Scientist: The target is a bacterial (2Fe-2S) ferredoxin domain-containing protein.

Target sequence: MNRLKICTGRVCSDYGSAYLFDRAKAELAGSETALKVEPCACLGKCESAVNVRFESDKDPVDYSNVTGPGLAEILKNILKK

Starting antibody Fv, numbered sequentially along each chain: VH: QVQLVQSGAEVKKPGSSVKVSCKASGGSINLLAISWVRQAPGQGLEWMGWIHSKLRLENYAQKFQGRVIITADESSNTAYMELNSLKSEDTAVYYCAKQVVVGISSDGGDSYYTLDIWGQGTMVTVSS VL: DIVLTQTPLSLPVSLGDQASISCRSSQSLDDSDGDSYLHWYLQKPGQSPKLLIYKNSERFSGVPDRFSGSGSGTDFTLKISRVEAEDLGVYFCSQGYGYLGITFGAGTKLELK

Predicted starting complex, target first:
Amino acid sequence: MNRLKICTGRVCSDYGSAYLFDRAKAELAGSETALKVEPCACLGKCESAVNVRFESDKDPVDYSNVTGPGLAEILKNILKK
Amino acid sequence: QVQLVQSGAEVKKPGSSVKVSCKASGGSINLLAISWVRQAPGQGLEWMGWIHSKLRLENYAQKFQGRVIITADESSNTAYMELNSLKSEDTAVYYCAKQVVVGISSDGGDSYYTLDIWGQGTMVTVSS
Amino acid sequence: DIVLTQTPLSLPVSLGDQASISCRSSQSLDDSDGDSYLHWYLQKPGQSPKLLIYKNSERFSGVPDRFSGSGSGTDFTLKISRVEAEDLGVYFCSQGYGYLGITFGAGTKLELK
């Protein structure tokens, strides 16, 4: 199962990661796509908050400095089928 | 330590718009989520929407969708709420408040919020 | 929308009384860990609302211990063990969840007999 992990570590939470998490779930509501949105521990560099990871049967992809529009772009690319 | 100071009272005519400001101190508006709540005279509280400016995210209550625009300006450390097409029933005190996360569900549910610091309120009177 | 129903709408008291205010939610406010996300605000006359209790039972900074919150699921109670003059005003229960937004009860006015 594909997973989109949104960092809930202290720095990412201070930058509003909960709002990105809720937005991702809202954008996927009613979707047939097997994509699970999950919180995760700190993924690394705090200066690049908010950090997001996409996990699939391929190598993980990390995204940094994720905002609302950035999240929309990530989801669009993942859901491109 | 965060404080929110709002603009002064306004008297407006029906059909016009109002823009209320909410200046933050003790913190950067970019790192805050700001909610707007109104209270008609003698009535309860009604949530209007929120913004998180750094993330370029906002959410509006369905009742106000299409009439309310919530914005923020980092350089002035100020959030704004604009309400368009004013009617007499829009007469109310308008509050800004700092929205905080109090829980993230471990089972994949959404987050939980509350409003910890409130502005002093801005009276908007809509009359002809 | 999650609807919150407060009772009573008006609560006349004498100073020193115990006061109890009820809030009922249209759906459970519990998470899977057993935490309850019901909050209480106090609006004193002429003032903005102030956070009093969050997550059912957690007192906000500076709130005296005569205020306590309890309950779970859909039924919640705010208690004041000995009412003081500074406690007079309107009490609102509230919840906030994801993109559903924030809702409030209609308020309970705590006032002198």

All structures and binding effects here are computed, not measured.

If we make H:I104L and H:G108T in heavy-chain CDR-H3, do we lose affinity? H:Ile104 rests on the target's Thr8 and Ala18, and the H:Gly108 backbone hydrogen-bonds to its Lys25.

Colleague: No, we are predicted to gain it, so this variant becomes the reference. H:Leu104 moves onto the target's Phe21, while H:Thr108 keeps the backbone bond. Leucine may fit that ring better, though the two effects can't be separated.

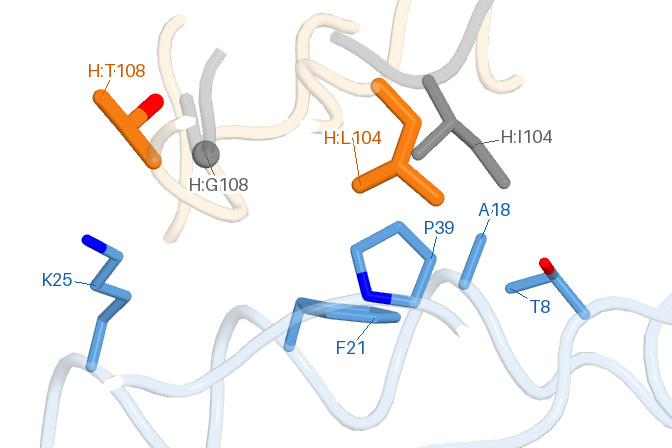
H:I104L and H:G108T near Phe21 and Lys25, with old side chains gray, new ones orange and target residues blue. Throughout, dashed lines are the polar contacts of just the one model drawn; the description keeps to bonds found in a majority of the models.

Scientist: Would you expect H:T108S with H:Y113F to help engagement? H:Thr108 holds Lys25, and H:Tyr113, also in CDR-H3, lies against Tyr19 and hydrogen-bonds to Asp22.

Colleague: No, they should hinder it. H:Ser108 only grazes Lys25, and H:Phe113 keeps Tyr19 but has no hydroxyl for Asp22. Losing those polar anchors is the likely cost.

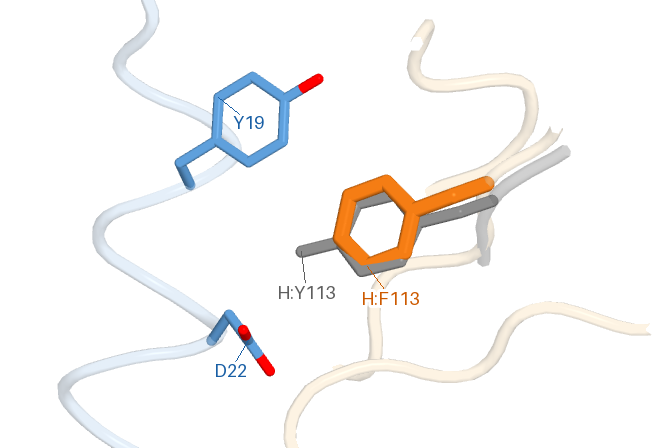
H:Y113F beside Tyr19 and Asp22.

Scientist: Does H:L31D with H:L55F tend to improve or spoil binding? H:Leu31 in CDR-H1 brushes Asp14 and Tyr15. H:Leu55 in CDR-H2 contacts Gly16 and Leu20 and makes a backbone bond with Gly68.

Colleague: It spoils predicted binding badly. H:Asp31 finds no stable partner, and H:Phe55 spreads onto Tyr19 and Thr67 but loses the Gly68 bond. The ring may displace the loop, and Asp14 may repel the new acid.

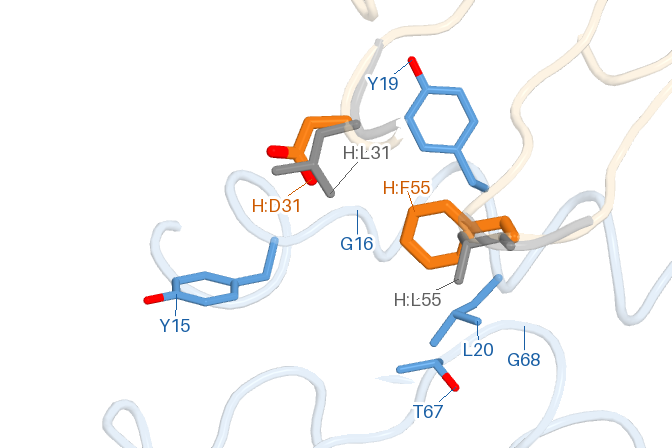
H:L55F and H:L31D near Tyr15, Gly16 and Gly68, with the old binder overlaid on the new pose.

Scientist: What happens with H:D110E and H:Y113F? H:Asp110 in CDR-H3 forms a salt bridge with Lys25, and H:Tyr113 touches Tyr19 and Asp22.

Colleague: Predicted binding gets weaker. The bridge disappears and H:Phe113 loses steady contact. Glutamate keeps the charge, but its extra length probably misplaces it.

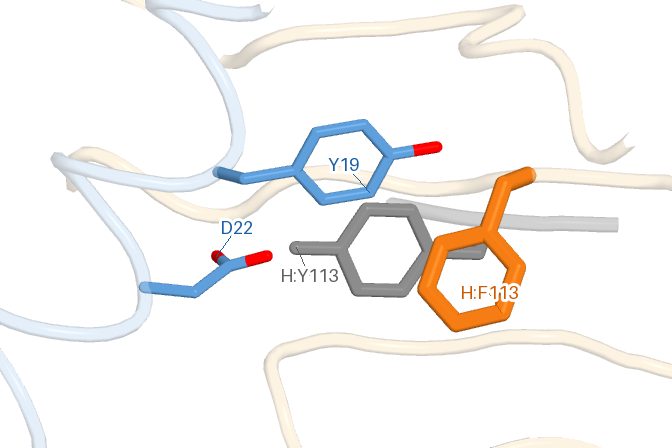
H:Y113F with Tyr19 and Asp22.

Scientist: Do H:Q99L and H:S111V, both in CDR-H3, cost affinity? H:Gln99 bonds to Tyr19 through its backbone, and H:Ser111 hydrogen-bonds to Asp22.

Colleague: No, predicted affinity rises, and both join the reference. H:Leu99 keeps the backbone bond, while H:Val111 sits against Asp22 without bonding. Nonpolar side chains may bury better here.

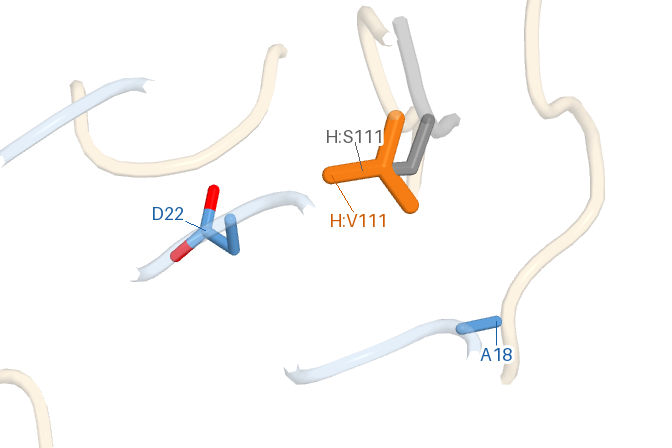
H:S111V near Ala18 and Asp22.

Scientist: Should H:L99E, H:L104I and H:V111S help? The current residues meet Tyr19, Phe21 and Asp22, respectively.

Colleague: No, they are expected to hinder engagement. H:Glu99 still bonds to Tyr19, but H:Ile104 leaves Phe21, H:Ser111 makes only glancing contact, and H:Val101 loses Ala18 and Tyr19. The loop's hydrophobic packing seems to loosen.

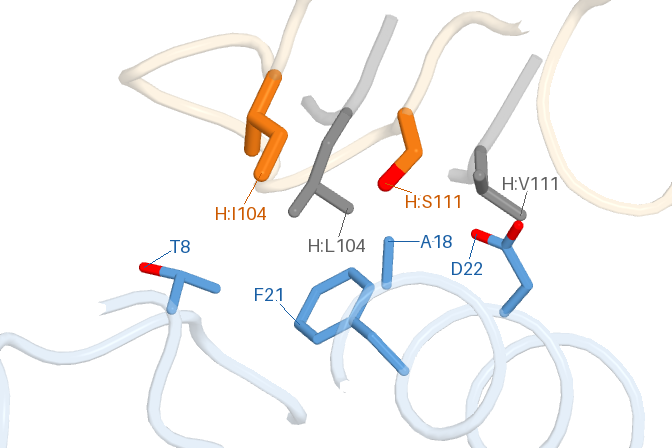
H:V111S and H:L104I near Ala18, Phe21 and Asp22.

Scientist: Which way do H:V111I and H:Y113E push binding? Both current residues touch Asp22, and H:Tyr113 also covers Tyr19.

Colleague: Strongly downward, in the prediction. H:Ile111 adds Ala18 and Tyr19, but H:Glu113 holds nothing. Replacing a ring with an acid near Asp22 plausibly outweighs the extra packing.

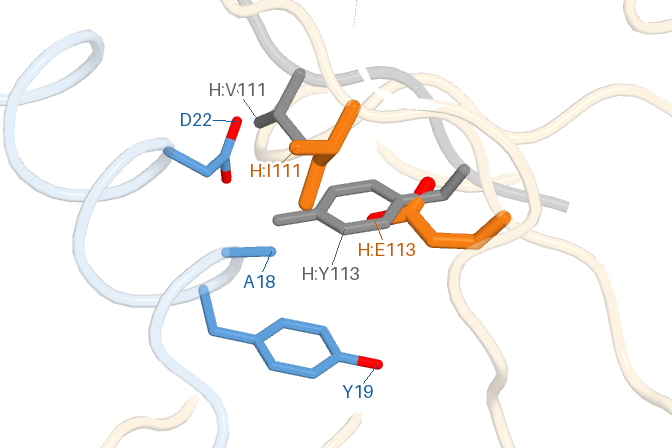
H:V111I and H:Y113E near Ala18, Tyr19 and Asp22.

Scientist: What if we go with H:V101S, H:Y113N and L:Y99L? H:Val101 in CDR-H3 contacts Ala18 and Tyr19, and H:Tyr113 contacts Tyr19 and Asp22. L:Tyr99 in light-chain CDR-L3 lies on Lys25 and Ala26, with a backbone bond to Asp22.

Colleague: Modelled binding weakens. H:Ser101 gains a backbone bond to Tyr19 but gives up Ala18, H:Asn113 hardly reaches Tyr19, and L:Leu99 packs without the Asp22 bond. Smaller side chains probably cover this helix less well.

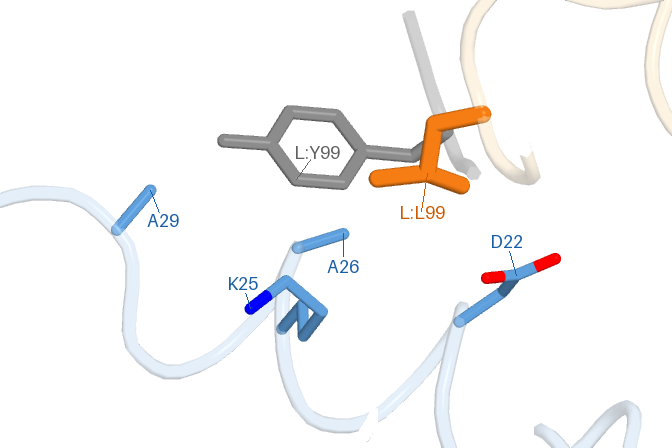
L:Y99L beside Asp22, Lys25 and Ala26.

Scientist: Do we lose affinity with H:H52L and H:V100P? H:His52 in CDR-H2 leans on Tyr19, which H:Val100 in CDR-H3 just skims.

Colleague: No, predicted affinity is about the same, so the reference stands. H:Leu52 keeps Tyr19 and adds Gly16, while H:Pro100 stays peripheral. Packing gains may offset the loss of H:Asp110's salt bridge.

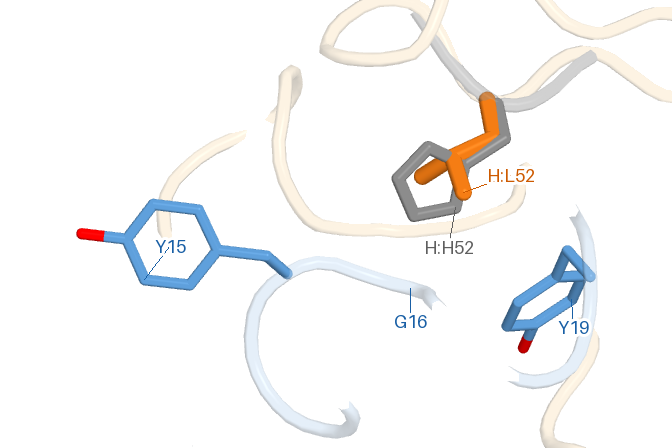
H:H52L near Tyr15, Gly16 and Tyr19.

Scientist: Would you expect H:L104V, H:T108G and H:V111S to help? Those positions now engage Phe21, Lys25 and Asp22, respectively.

Colleague: No, they should hinder engagement severely. All three contacts fade or vanish, and H:Ser106 leaves Pro39. Shortening these side chains likely leaves CDR-H3 poorly supported.

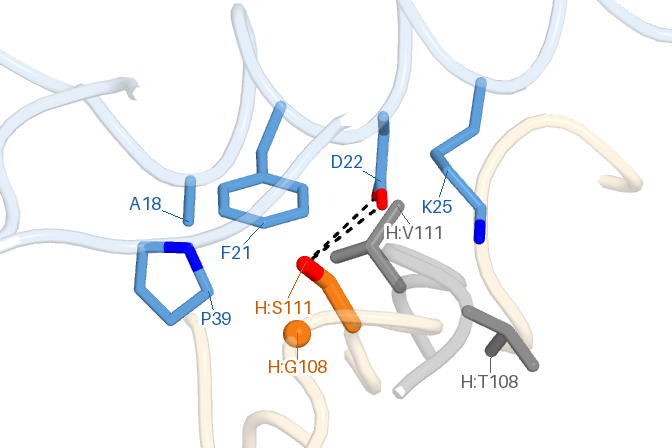
H:V111S and H:T108G near Phe21, Asp22 and Lys25.

Scientist: Do H:D110S, H:Y113W and L:Y99W improve or spoil binding? H:Asp110 pairs with Lys25, H:Tyr113 covers Tyr19 and Asp22, and L:Tyr99 meets Asp22, Lys25 and Ala26.

Colleague: They are predicted to spoil it. Both tryptophans retain those contacts, and L:Trp99 adds Ala29, but Lys25 loses the salt bridge and its bond to H:Thr108. Larger rings apparently don't compensate.

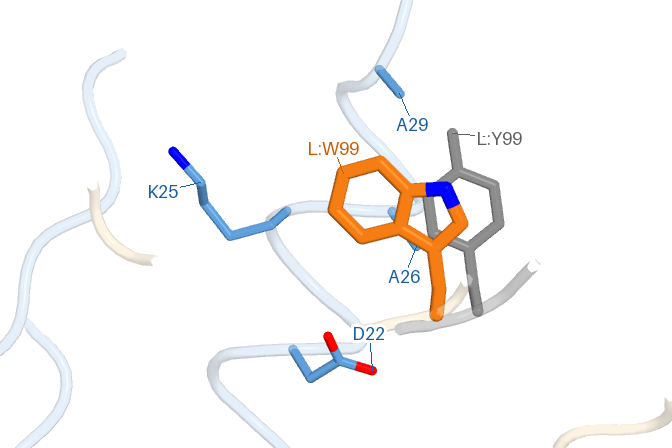
L:Y99W beside Asp22, Lys25, Ala26 and Ala29.

Scientist: What happens with H:L55Y, H:L99V and H:Y113W? H:Leu55 meets Gly16, Leu20 and Gly68, H:Leu99 bonds to Tyr19, and H:Tyr113 touches Tyr19 and Asp22.

Colleague: Computed binding gets much weaker. H:Tyr55 keeps Gly68 and bonds to Asp14 but leaves Leu20. H:Val99 loses its bond, and H:Trp113 has no lasting contact. The poorer grip on Tyr19 may matter most.

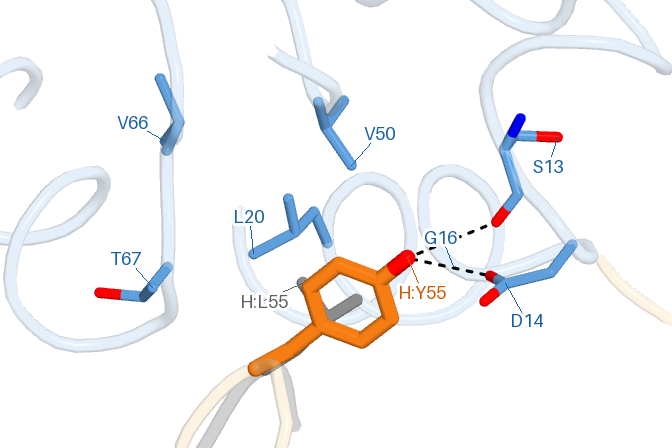
H:L55Y near Asp14, Gly16, Leu20 and Val50.

Scientist: If we make H:G109N and L:G98P, does affinity drop? H:Gly109 in CDR-H3 grazes Phe21, Lys25 and Val37, and L:Gly98 in CDR-L3 grazes Asp22.

Colleague: Yes, predicted affinity falls. H:Asn109 gains Phe21, Pro39 and a backbone bond to Lys25, while L:Pro98 stays marginal. These contacts don't explain the drop, though the loops may need glycine's flexibility.

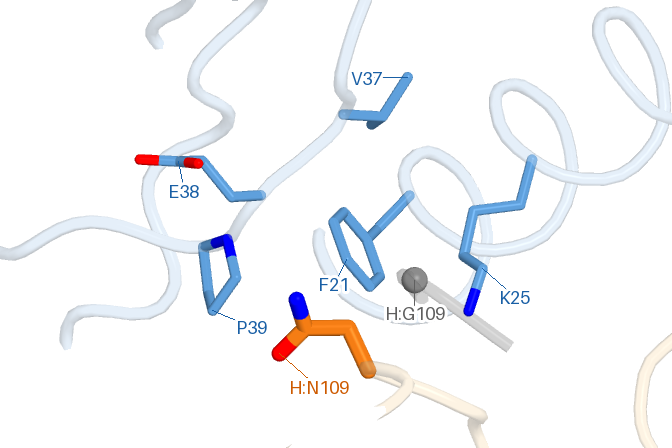
H:G109N near Phe21, Lys25 and Pro39.

Scientist: Should H:H52L and H:V100P help when combined with H:S105D? H:His52 rests on Tyr19, H:Val100 skims it, and H:Ser105 in CDR-H3 has no stable contact.

Colleague: Yes, they should help, and all three enter the reference. H:Leu52 and H:Pro100 meet Tyr19 much as their predecessors do, and H:Leu55 gains Tyr15 and Val50. The pair alone looks neutral, which points to H:Asp105, at least in this combination. It makes no steady contact, so its effect is probably indirect.

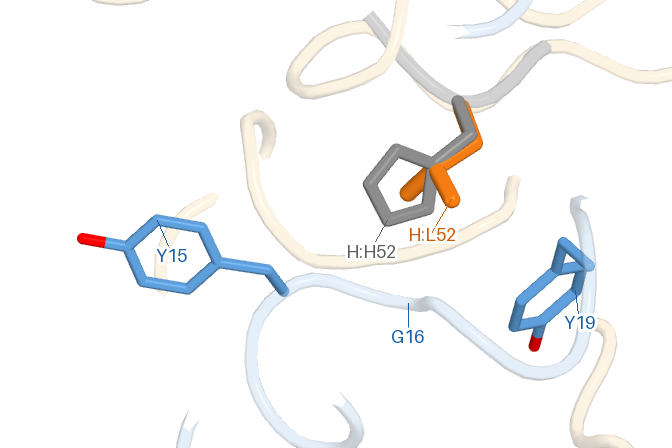
H:H52L with Tyr15, Gly16 and Tyr19.

Scientist: Is H:D110G with H:Y113S good or bad for binding? H:Asp110 bridges to Lys25, and H:Tyr113 lies on Tyr19 and bonds to Asp22.

Colleague: It is predicted to be very damaging. The bridge goes, and H:Ser113 loses both partners. Serine has a hydroxyl but presumably lacks the reach to use it.

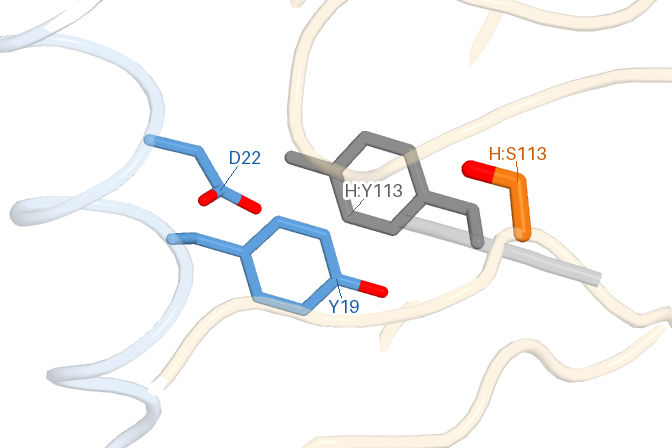
H:Y113S near Tyr19 and Asp22.

Scientist: What happens if we go with H:L104V and H:S106D? H:Leu104 sits on Phe21, and H:Ser106, in the same loop, on Pro39.

Colleague: Predicted binding weakens. H:Val104 only brushes Ala18, and H:Asp106 slips back from Pro39. Like isoleucine, valine branches close to the backbone and seems unable to reach Phe21.

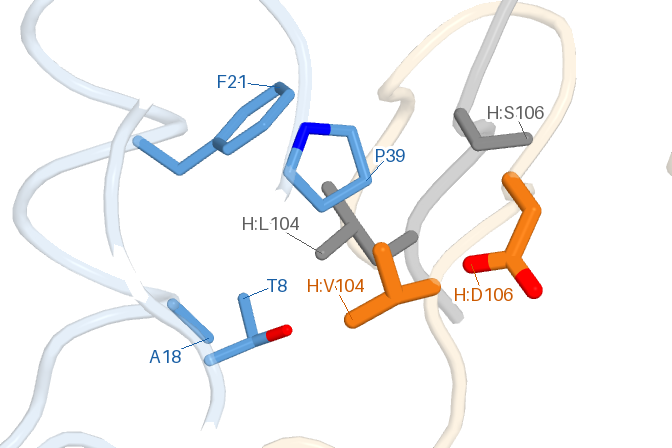
H:L104V and H:S106D near Ala18, Phe21 and Pro39.

Scientist: Which design comes out best overall?

Colleague: The current reference, carrying H:H52L, H:Q99L, H:V100P, H:I104L, H:S105D, H:G108T and H:S111V. It is predicted to bind far better than the start, with a confidently modelled interface.

Final sequence: VH: QVQLVQSGAEVKKPGSSVKVSCKASGGSINLLAISWVRQAPGQGLEWMGWILSKLRLENYAQKFQGRVIITADESSNTAYMELNSLKSEDTAVYYCAKLPVVGLDSDTGDVYYTLDIWGQGTMVTVSS VL: DIVLTQTPLSLPVSLGDQASISCRSSQSLDDSDGDSYLHWYLQKPGQSPKLLIYKNSERFSGVPDRFSGSGSGTDFTLKISRVEAEDLGVYFCSQGYGYLGITFGAGTKLELK

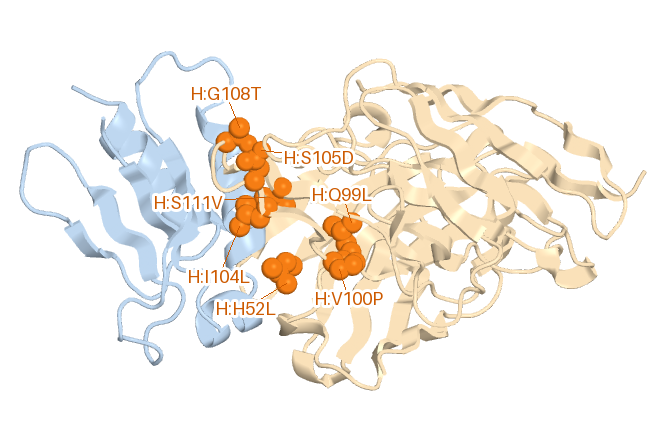
The final complex, with the target pale blue, the binder pale orange and side chains that differ from the start as orange spheres.

Scientist: So what does this target want from a binder?

Colleague: The predictions favor nonpolar cover along the helix bearing Tyr19, secured by a few polar anchors. H:Trp50, H:Leu52, H:Leu57 and H:Val101 surround Tyr19, while H:Leu104 and H:Val111 end up against Phe21. H:Leu55 fits by Leu20 and bonds to the Gly68 backbone. H:Tyr113 offers a ring to Tyr19 and a hydroxyl to Asp22, H:Asp110 and the H:Thr108 backbone hold Lys25, and L:Tyr99 covers Lys25 and Ala26.

They disfavor replacing H:Tyr113 or H:Asp110, putting a ring at H:55, or using isoleucine or valine at H:104. Those mutations always come with others, so each individual verdict is an inference.